# Designing a nanobody against an LprI-like protein

The target is the lysozyme inhibitor LprI-like N-terminal domain-containing protein from Enterobacteriaceae.

Target sequence: MKAYFLALPLLLSSAAAWSMSCDNPRSPYDTTYCAALEMVQGDRDLNQQYKNTMSVLSPAQKQIVKNAQISWLKVRDHECAEGSTLLLGCANEKMAARIALLKSIERECRNAGCDNANLSRIE

Starting nanobody, numbered sequentially along the chain: QVQLVESGGGLVQAGGSLRLSCAASGRTFSIVAMGWFRQAPGKERDIVAAISIRDGSTYYADSVKGRFTISRDNAKNTVYLQMNSLKPEDTAVYYCNAALENPNGEPLMGSWGQGTQVTVSS

Folding the sequences together gives this model.
Amino acid sequence: MKAYFLALPLLLSSAAAWSMSCDNPRSPYDTTYCAALEMVQGDRDLNQQYKNTMSVLSPAQKQIVKNAQISWLKVRDHECAEGSTLLLGCANEKMAARIALLKSIERECRNAGCDNANLSRIE
Amino acid sequence: QVQLVESGGGLVQAGGSLRLSCAASGRTFSIVAMGWFRQAPGKERDIVAAISIRDGSTYYADSVKGRFTISRDNAKNTVYLQMNSLKPEDTAVYYCNAALENPNGEPLMGSWGQGTQVTVSS
């Protein structure tokens, strides 16, 4: 079972979907709760970006990115683990970086051509 | 380590009710909030409802407001989701999770369990 979390992008203009005012936390406990919601949104965004990136790859290139994604998940879960829990600051930072890297891969493969060395990166 | 176990799912006719339970066990850091999430086949896991442990404030997704109620029994380390007026669209695996703080005040997320299946027939 994967340690996936579901979430929503923070770039959205409409605040109605965020009834908890995560833009203005009322207490330290609201900050912790909002970090958890960010993790859920980050997980959704990561899965969507992974699918988008895969959609522009050949079958051989898909296998390279799949293996890199599996390795990246293991690194995230290992480095951000505290027992059976996940440090949210650590996980959220790593997910944002991974999403950015996958977006960069998608753009390159659409426009200029896929360099297999870039497909295998996890940093 | 904290473990969260969901129960109470089942098959119910549209318009019916179910009550889900989430029991917390094991060594725990301070639980700050608990929440219910659901994942329908082929869809992403979405938040359904959440409750702050400290002040009892609640959150509900728009699709369940007025039909679902989250509550907590402080004595039993248990969170409940009362689901009334169920619709076929509520069919999903329901998961519980928690936001916690370690002794350094760093926020943590619990692990996802197997969940409990809710099936609403038309």

All structures and binding effects here are computed, not measured.

## Phenylalanine 29 to arginine, alanine 99 to asparagine, methionine 109 to isoleucine

Problem: Binder Phe29 rests on target Glu82, and Ala99 grazes target Thr32, Tyr33 and Ala36. Met109 contacts target Ala36 and Leu88 and pairs backbones with Leu86. What happens when all three change?

Solution: Predicted binding is weaker. The candidate cannot be placed reliably, so contacts cannot tell us which substitution matters.

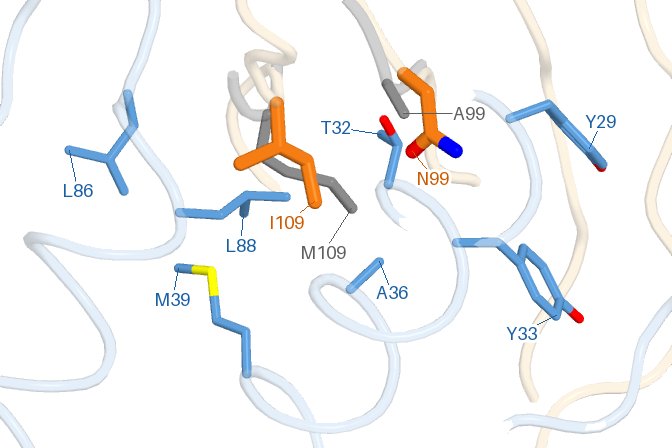
Methionine 109 to isoleucine and alanine 99 to asparagine, old side chains gray and new orange, with target residues including Tyr33, Ala36 and Leu88 in blue. Only one of the repeated predictions is pictured each time, with dashes for its possible hydrogen bonds; a bond that most other predictions lack is treated as absent in the text.

## Alanine 99 to leucine

Problem: Ala99, in the binder's CDR3 loop, scarcely reaches target Thr32, Tyr33 and Ala36. Does a larger hydrophobic side chain matter?

Solution: The prediction hardly moves, and the starting design remains the running best. Leu99 does pack against target Thr32 and Ala36, so extra contact need not bring a gain.

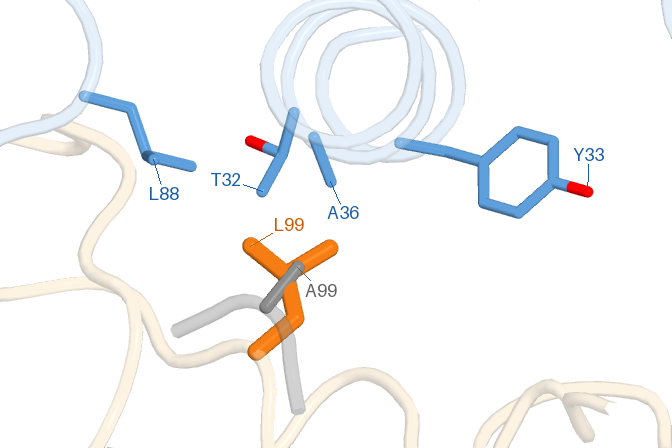
Alanine 99 to leucine beside target Thr32, Tyr33 and Ala36.

## Asparagine 102 to threonine

Problem: Asn102 in CDR3 hydrogen-bonds to target Glu82. Can another polar residue do the job?

Solution: The predicted effect is negative, and the pose is uncertain. Threonine's hydroxyl, held closer to the backbone than asparagine's amide, may not reach the glutamate.

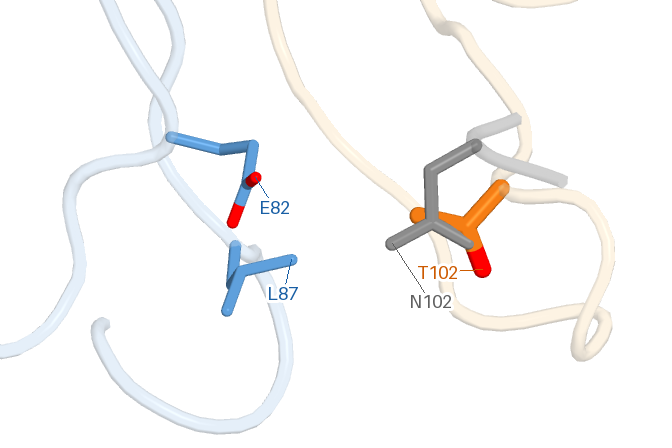
Asparagine 102 to threonine near target Glu82 and Leu87.

## Leucine 108 to threonine

Problem: Leu108 in CDR3 lies across Glu82, Thr85 and Leu87 of a target loop. What does a smaller, more polar residue do?

Solution: It comes out behind in the prediction. No dependable pose emerges, but threonine plausibly covers too little of that loop.

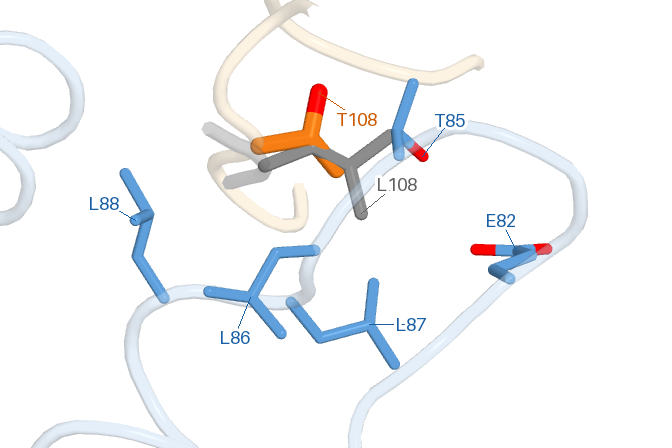
Leucine 108 to threonine beside target Glu82, Thr85 and Leu87.

## Glycine 110 to alanine

Problem: Gly110 in CDR3 only brushes target Thr85. Does one methyl group register?

Solution: The modelled interaction gets weaker. With no reliable pose, contacts offer no explanation.

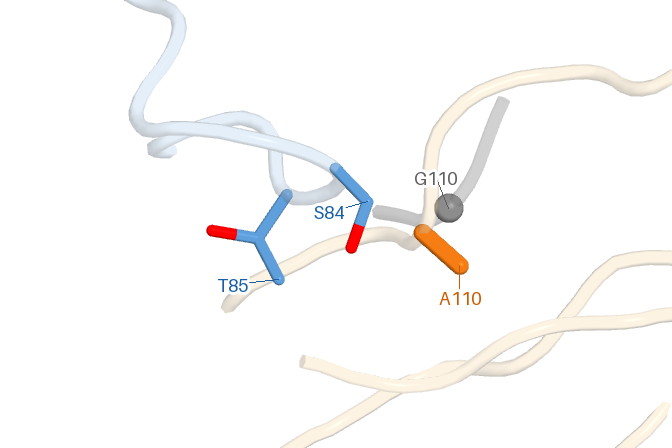
Glycine 110 to alanine near target Ser84 and Thr85.

## Alanine 33 to glycine, alanine 99 to leucine, leucine 100 to methionine

Problem: Ala33 in CDR1 sits against target Tyr33. In CDR3, Ala99 skims the same helix, and Leu100 grazes target Thr32 and Thr85. What comes of redistributing their bulk?

Solution: Predicted binding is much stronger, and this candidate becomes the running best. The pose shifts: Leu99 meets target Thr32 and Tyr33, while Met100 contacts target Thr85 and hydrogen-bonds through its backbone to Thr32. Binder Ala50 and Ser52 settle against target Tyr29, although binder Arg54 leaves that ring and Glu101 releases target Thr32. Glycine may make room for the helix to reseat, but no single substitution can take the credit.

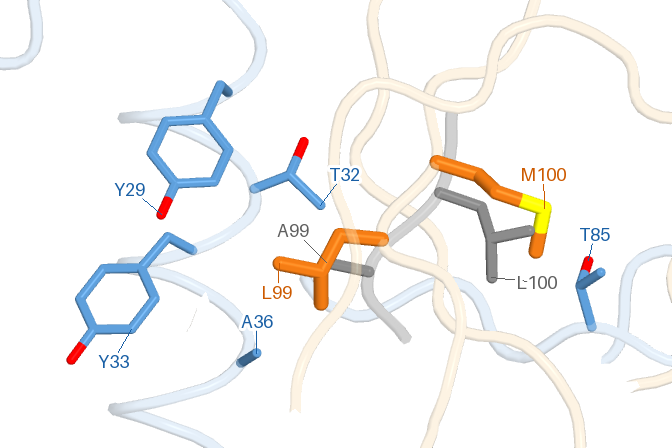
Alanine 99 to leucine and leucine 100 to methionine beside target Thr32, Tyr33 and Thr85.

## Leucine 99 to phenylalanine, leucine 108 to glutamine, methionine 109 to leucine

Problem: In CDR3, Leu99 touches target Thr32 and Tyr33, Leu108 target Glu82 and Leu87, and Met109 target Met39 and Leu88. How do their replacements fare?

Solution: Predicted binding is about level, so none is kept. Phe99 adds target Tyr29 and Ala36, Gln108 hydrogen-bonds to target Glu82 and Thr85, and Leu109 retains methionine's partners. Packing lost at binder Val32 and Pro107 may offset the additions.

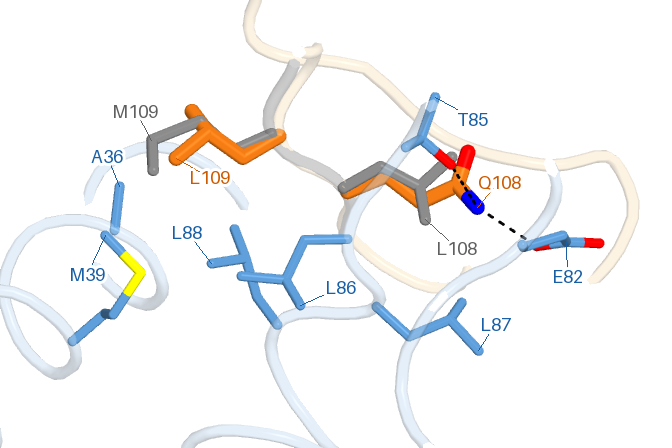
Leucine 108 to glutamine and methionine 109 to leucine near target Met39, Glu82, Thr85 and Leu88.

## Threonine 58 to asparagine, tyrosine 59 to arginine, glycine 110 to leucine

Problem: In CDR2, Thr58 brushes target Tyr29 and Tyr59 leans on target Tyr33. Binder Gly110 skims target Ser84 and Thr85. What do added charge and bulk bring?

Solution: The predicted effect is roughly neutral, and the running best stands. Arg59 still meets target Tyr33, forms a salt bridge with Asp30 and hydrogen-bonds to Ser21 and Tyr29, perhaps only repaying the cost of shedding water. Asn58 makes no lasting contact, and Leu110 hardly any. Evidently position 110 does not strictly require glycine in this setting.

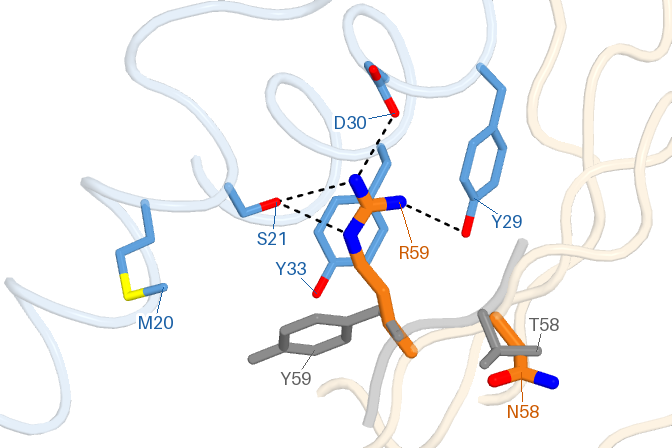
Tyrosine 59 to arginine and threonine 58 to asparagine near target Ser21, Tyr29, Asp30 and Tyr33.

## Serine 52 to glycine, threonine 58 to tryptophan, methionine 109 to serine

Problem: Binder Ser52 contacts target Tyr29, which Thr58 just grazes, while Met109 lies against target Met39 and Leu88. What if two shrink and one grows?

Solution: The candidate comes out far behind in the prediction. Ser109 keeps the backbone bond to target Leu86 but loses Met39, and Gly52 and Trp58 scarcely reach the target. Binder Met100 also loses its hold. Reduced packing is a likely cause, though the substitutions cannot be separated.

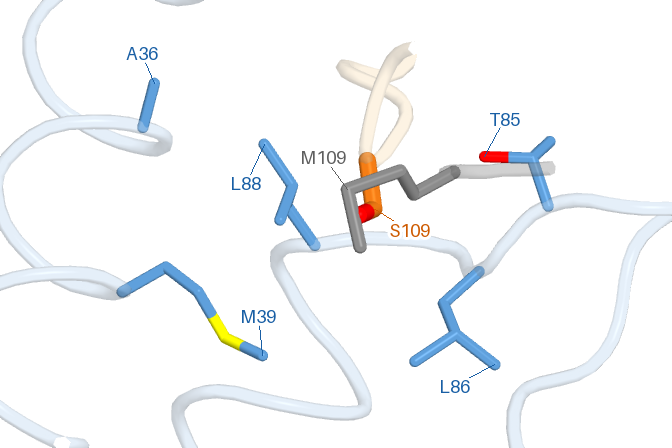
Methionine 109 to serine beside target Met39, Leu86 and Leu88.

## Leucine 108 to aspartate

Problem: Binder Leu108 spans target Glu82 and Leu87. How does an acid do here?

Solution: The modelled interaction gets much weaker, with no trustworthy pose. Aspartate probably repels target Glu82 while offering Leu87 little hydrophobic surface.

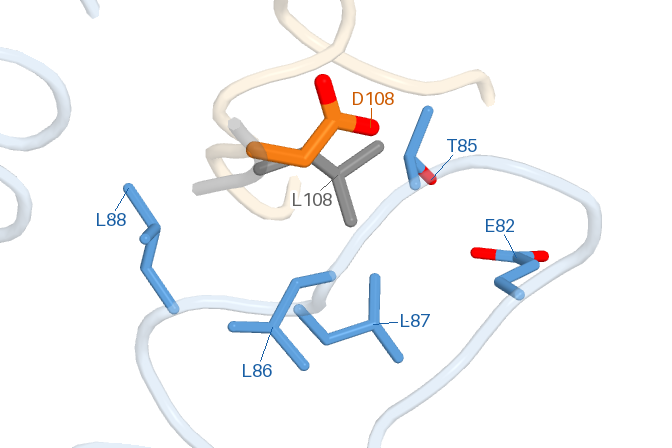
Leucine 108 to aspartate near target Glu82 and Leu87.

## Serine 52 to glutamate, methionine 100 to leucine, leucine 108 to lysine

Problem: Binder Ser52 touches target Tyr29, Met100 engages target Thr32 and Thr85, and Leu108 meets target Glu82 and Leu87. What follows from a set that introduces two charges?

Solution: Predicted binding is weaker. Lys108 forms a salt bridge with target Glu82, but position 100 loses its backbone bond to target Thr32, and binder Val32 and Ala50 each lose a helix contact. Those losses may outweigh the charge pair.

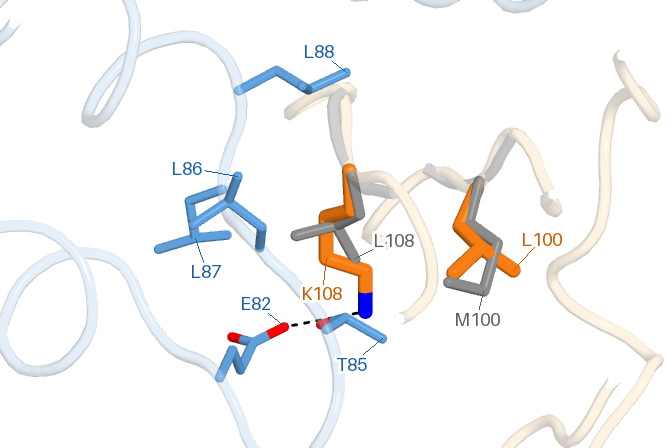
Leucine 108 to lysine and methionine 100 to leucine beside target Glu82, Thr85 and Leu87.

## Valine 32 to tyrosine, leucine 99 to lysine, methionine 109 to threonine

Problem: Val32 in CDR1 nestles against target Pro28, Tyr29 and Thr32. Leu99 meets target Thr32 and Tyr33, and Met109 target Met39 and Leu88. Can more polar residues serve?

Solution: The predicted effect is strongly negative, and the pose is unresolved. Crowding at binder position 32, a buried charge at 99 or thinner packing at 109 could each contribute.

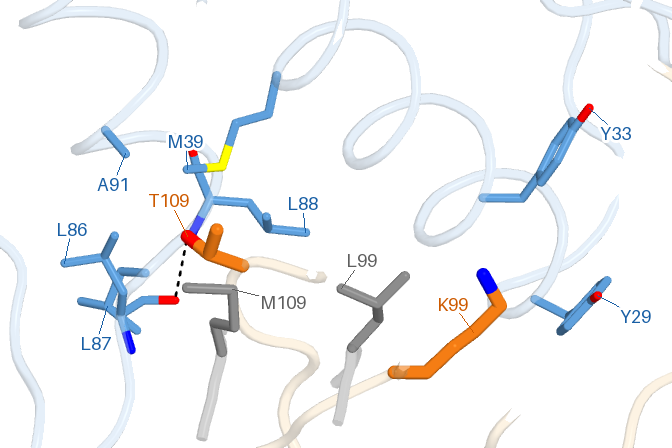
Methionine 109 to threonine and leucine 99 to lysine near target Tyr33, Met39 and Leu88.

## Methionine 100 to valine, asparagine 102 to phenylalanine, glycine 110 to serine

Problem: In CDR3, Met100 hydrogen-bonds to target Thr32 and Asn102 to target Glu82, while Gly110 brushes target Ser84 and Thr85. How does the remodelled loop fare?

Solution: Predicted binding is far weaker, with no convincing placement. Phenylalanine cannot supply asparagine's side-chain hydrogen bond, which may matter, but the other substitutions could share responsibility.

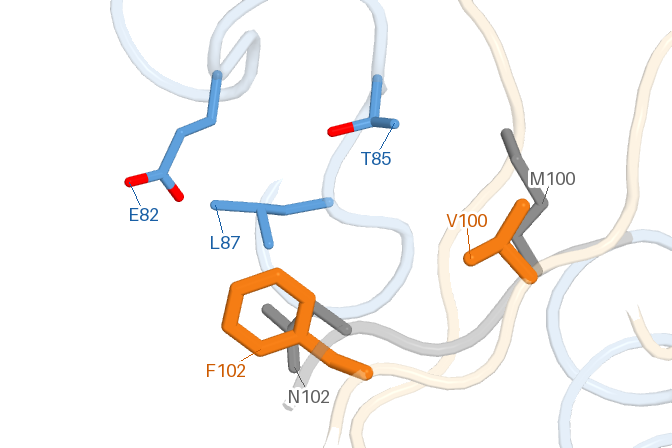
Methionine 100 to valine and asparagine 102 to phenylalanine near target Glu82, Thr85 and Leu87.

## Leucine 108 to tyrosine

Problem: Binder Leu108 rests on target Glu82 and Leu87. What about an aromatic ring?

Solution: Tyrosine comes out well behind in the prediction. It contacts target Thr85 and Leu87, but binder Asn102 loses its bond to target Glu82, and Met100 leaves target Thr85. The ring seems to displace its neighbours.

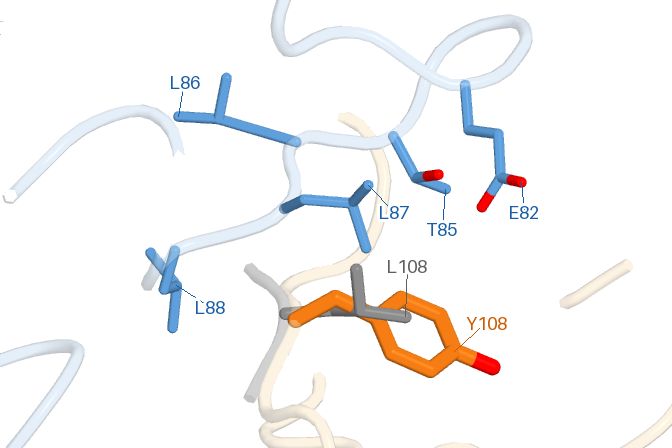
Leucine 108 to tyrosine beside target Glu82, Thr85 and Leu87.

## Leucine 99 to phenylalanine, proline 107 to glutamine, serine 111 to methionine

Problem: In CDR3, Leu99 contacts target Thr32 and Tyr33, Pro107 fits against target Thr32, Ala35 and Leu88, and Ser111 hydrogen-bonds to the backbone of target Ser84. What do larger side chains achieve?

Solution: The modelled interaction gets far weaker. Gln107 adds a hydrogen bond to target Thr31, and Met111 packs against target Ala81, Ser84 and Thr85, yet binder Met100 and Asn102 lose their hydrogen bonds. Removing proline's rigidity or adding bulk may distort the loop.

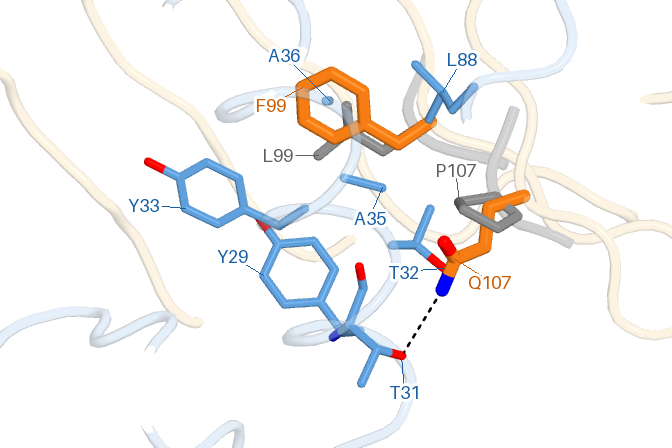
Proline 107 to glutamine and leucine 99 to phenylalanine near target Thr31, Thr32, Tyr33 and Leu88.

## Alanine 50 to glutamate

Problem: Ala50 in CDR2 sits against target Tyr29 and Tyr33. How do these rings receive a longer, charged neighbour?

Solution: The predicted effect is large and negative. Glu50 keeps only target Tyr33, and binder Met100 loses its bond to target Thr32. New packing by binder Ile47 and Tyr59 does not compensate. This aromatic patch probably has neither room nor a charge partner for a carboxylate.

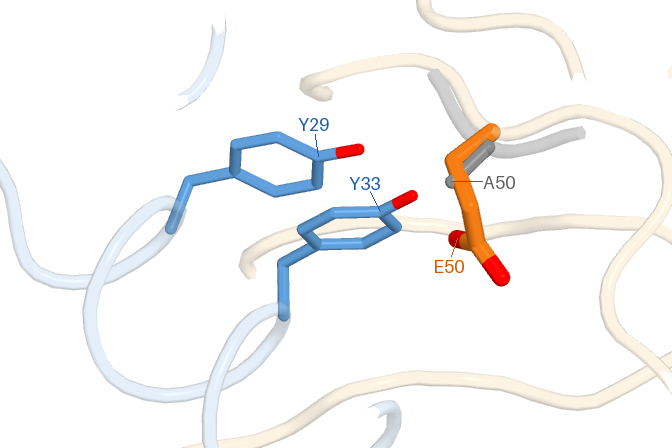
Alanine 50 to glutamate beside target Tyr29 and Tyr33.

## Methionine 109 to leucine

Problem: Binder Met109 contacts target Met39 and Leu88 and pairs backbones with Leu86. What does leucine do on its own?

Solution: Predicted binding is stronger, making this the running best. Leu109 keeps the same partners, and framework Glu44 gains contact with target Asp43. The contacts explain little, though the less flexible leucine may fill this hydrophobic site at a lower cost in lost motion. Its earlier companions at 99 and 108 apparently mask the benefit.

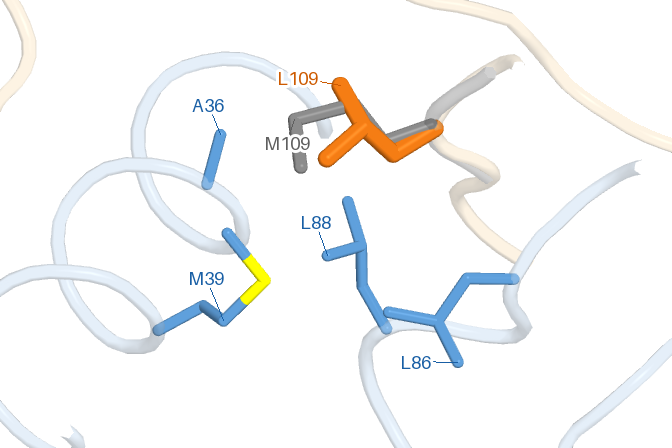
Methionine 109 to leucine beside target Met39, Leu86 and Leu88.

## Glycine 33 to phenylalanine

Problem: Gly33 in CDR1 only grazes target Tyr29. What happens with a ring here?

Solution: The candidate falls far behind in the prediction and has no reliable pose. Phenylalanine probably occupies space that the target helix needs.

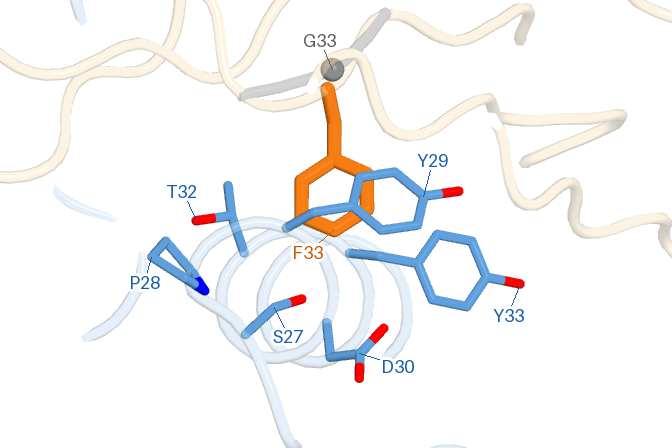
Glycine 33 to phenylalanine, laid onto the earlier design's pose, near target Pro28, Tyr29 and Tyr33.

## What this target wants from a binder

The best design carries alanine 33 to glycine, alanine 99 to leucine, leucine 100 to methionine and methionine 109 to leucine. Its predicted binding is much stronger than the starting design's, and its interface is modelled with confidence.

Final sequence: QVQLVESGGGLVQAGGSLRLSCAASGRTFSIVGMGWFRQAPGKERDIVAAISIRDGSTYYADSVKGRFTISRDNAKNTVYLQMNSLKPEDTAVYYCNALMENPNGEPLLGSWGQGTQVTVSS

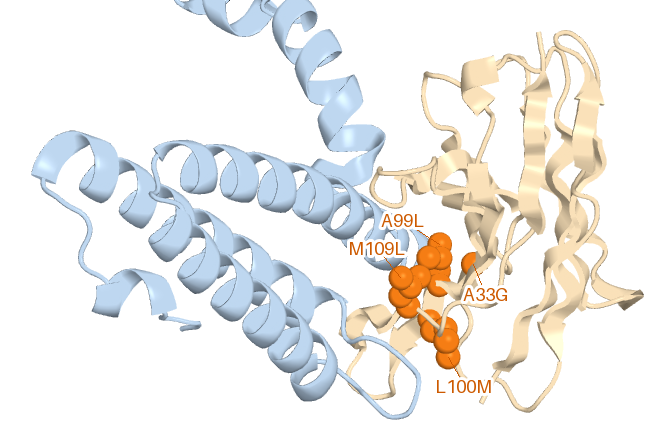
The whole final complex, target pale blue and binder pale orange, with side chains that differ from the start as orange spheres.

Against the target helix bearing Tyr29, Thr32 and Tyr33, the predictions favor small binder residues at 33 and 50 beside hydrophobic Val32, Leu99 and Met100. The support for Gly33, Leu99 and Met100 applies to them as a set.

Along the target stretch from Glu82 to Leu88, they favor keeping the backbone pairing of binder Pro107 and Leu109, with leucine's side chain against target Met39 and Leu88. Asparagine suits position 102, where it bonds to target Glu82, and leucine suits 108. At the edge, framework Phe37 covers target Val40 and Asp46 forms a salt bridge with target Arg44, though neither is tested by substitution.

The predictions argue against a bulky ring at binder position 33, an acid at 50 or 108, threonine at 102 or 108, and tyrosine at 108. They also disfavor new contacts that come at the expense of the hydrogen bonds made by binder Met100 and Asn102.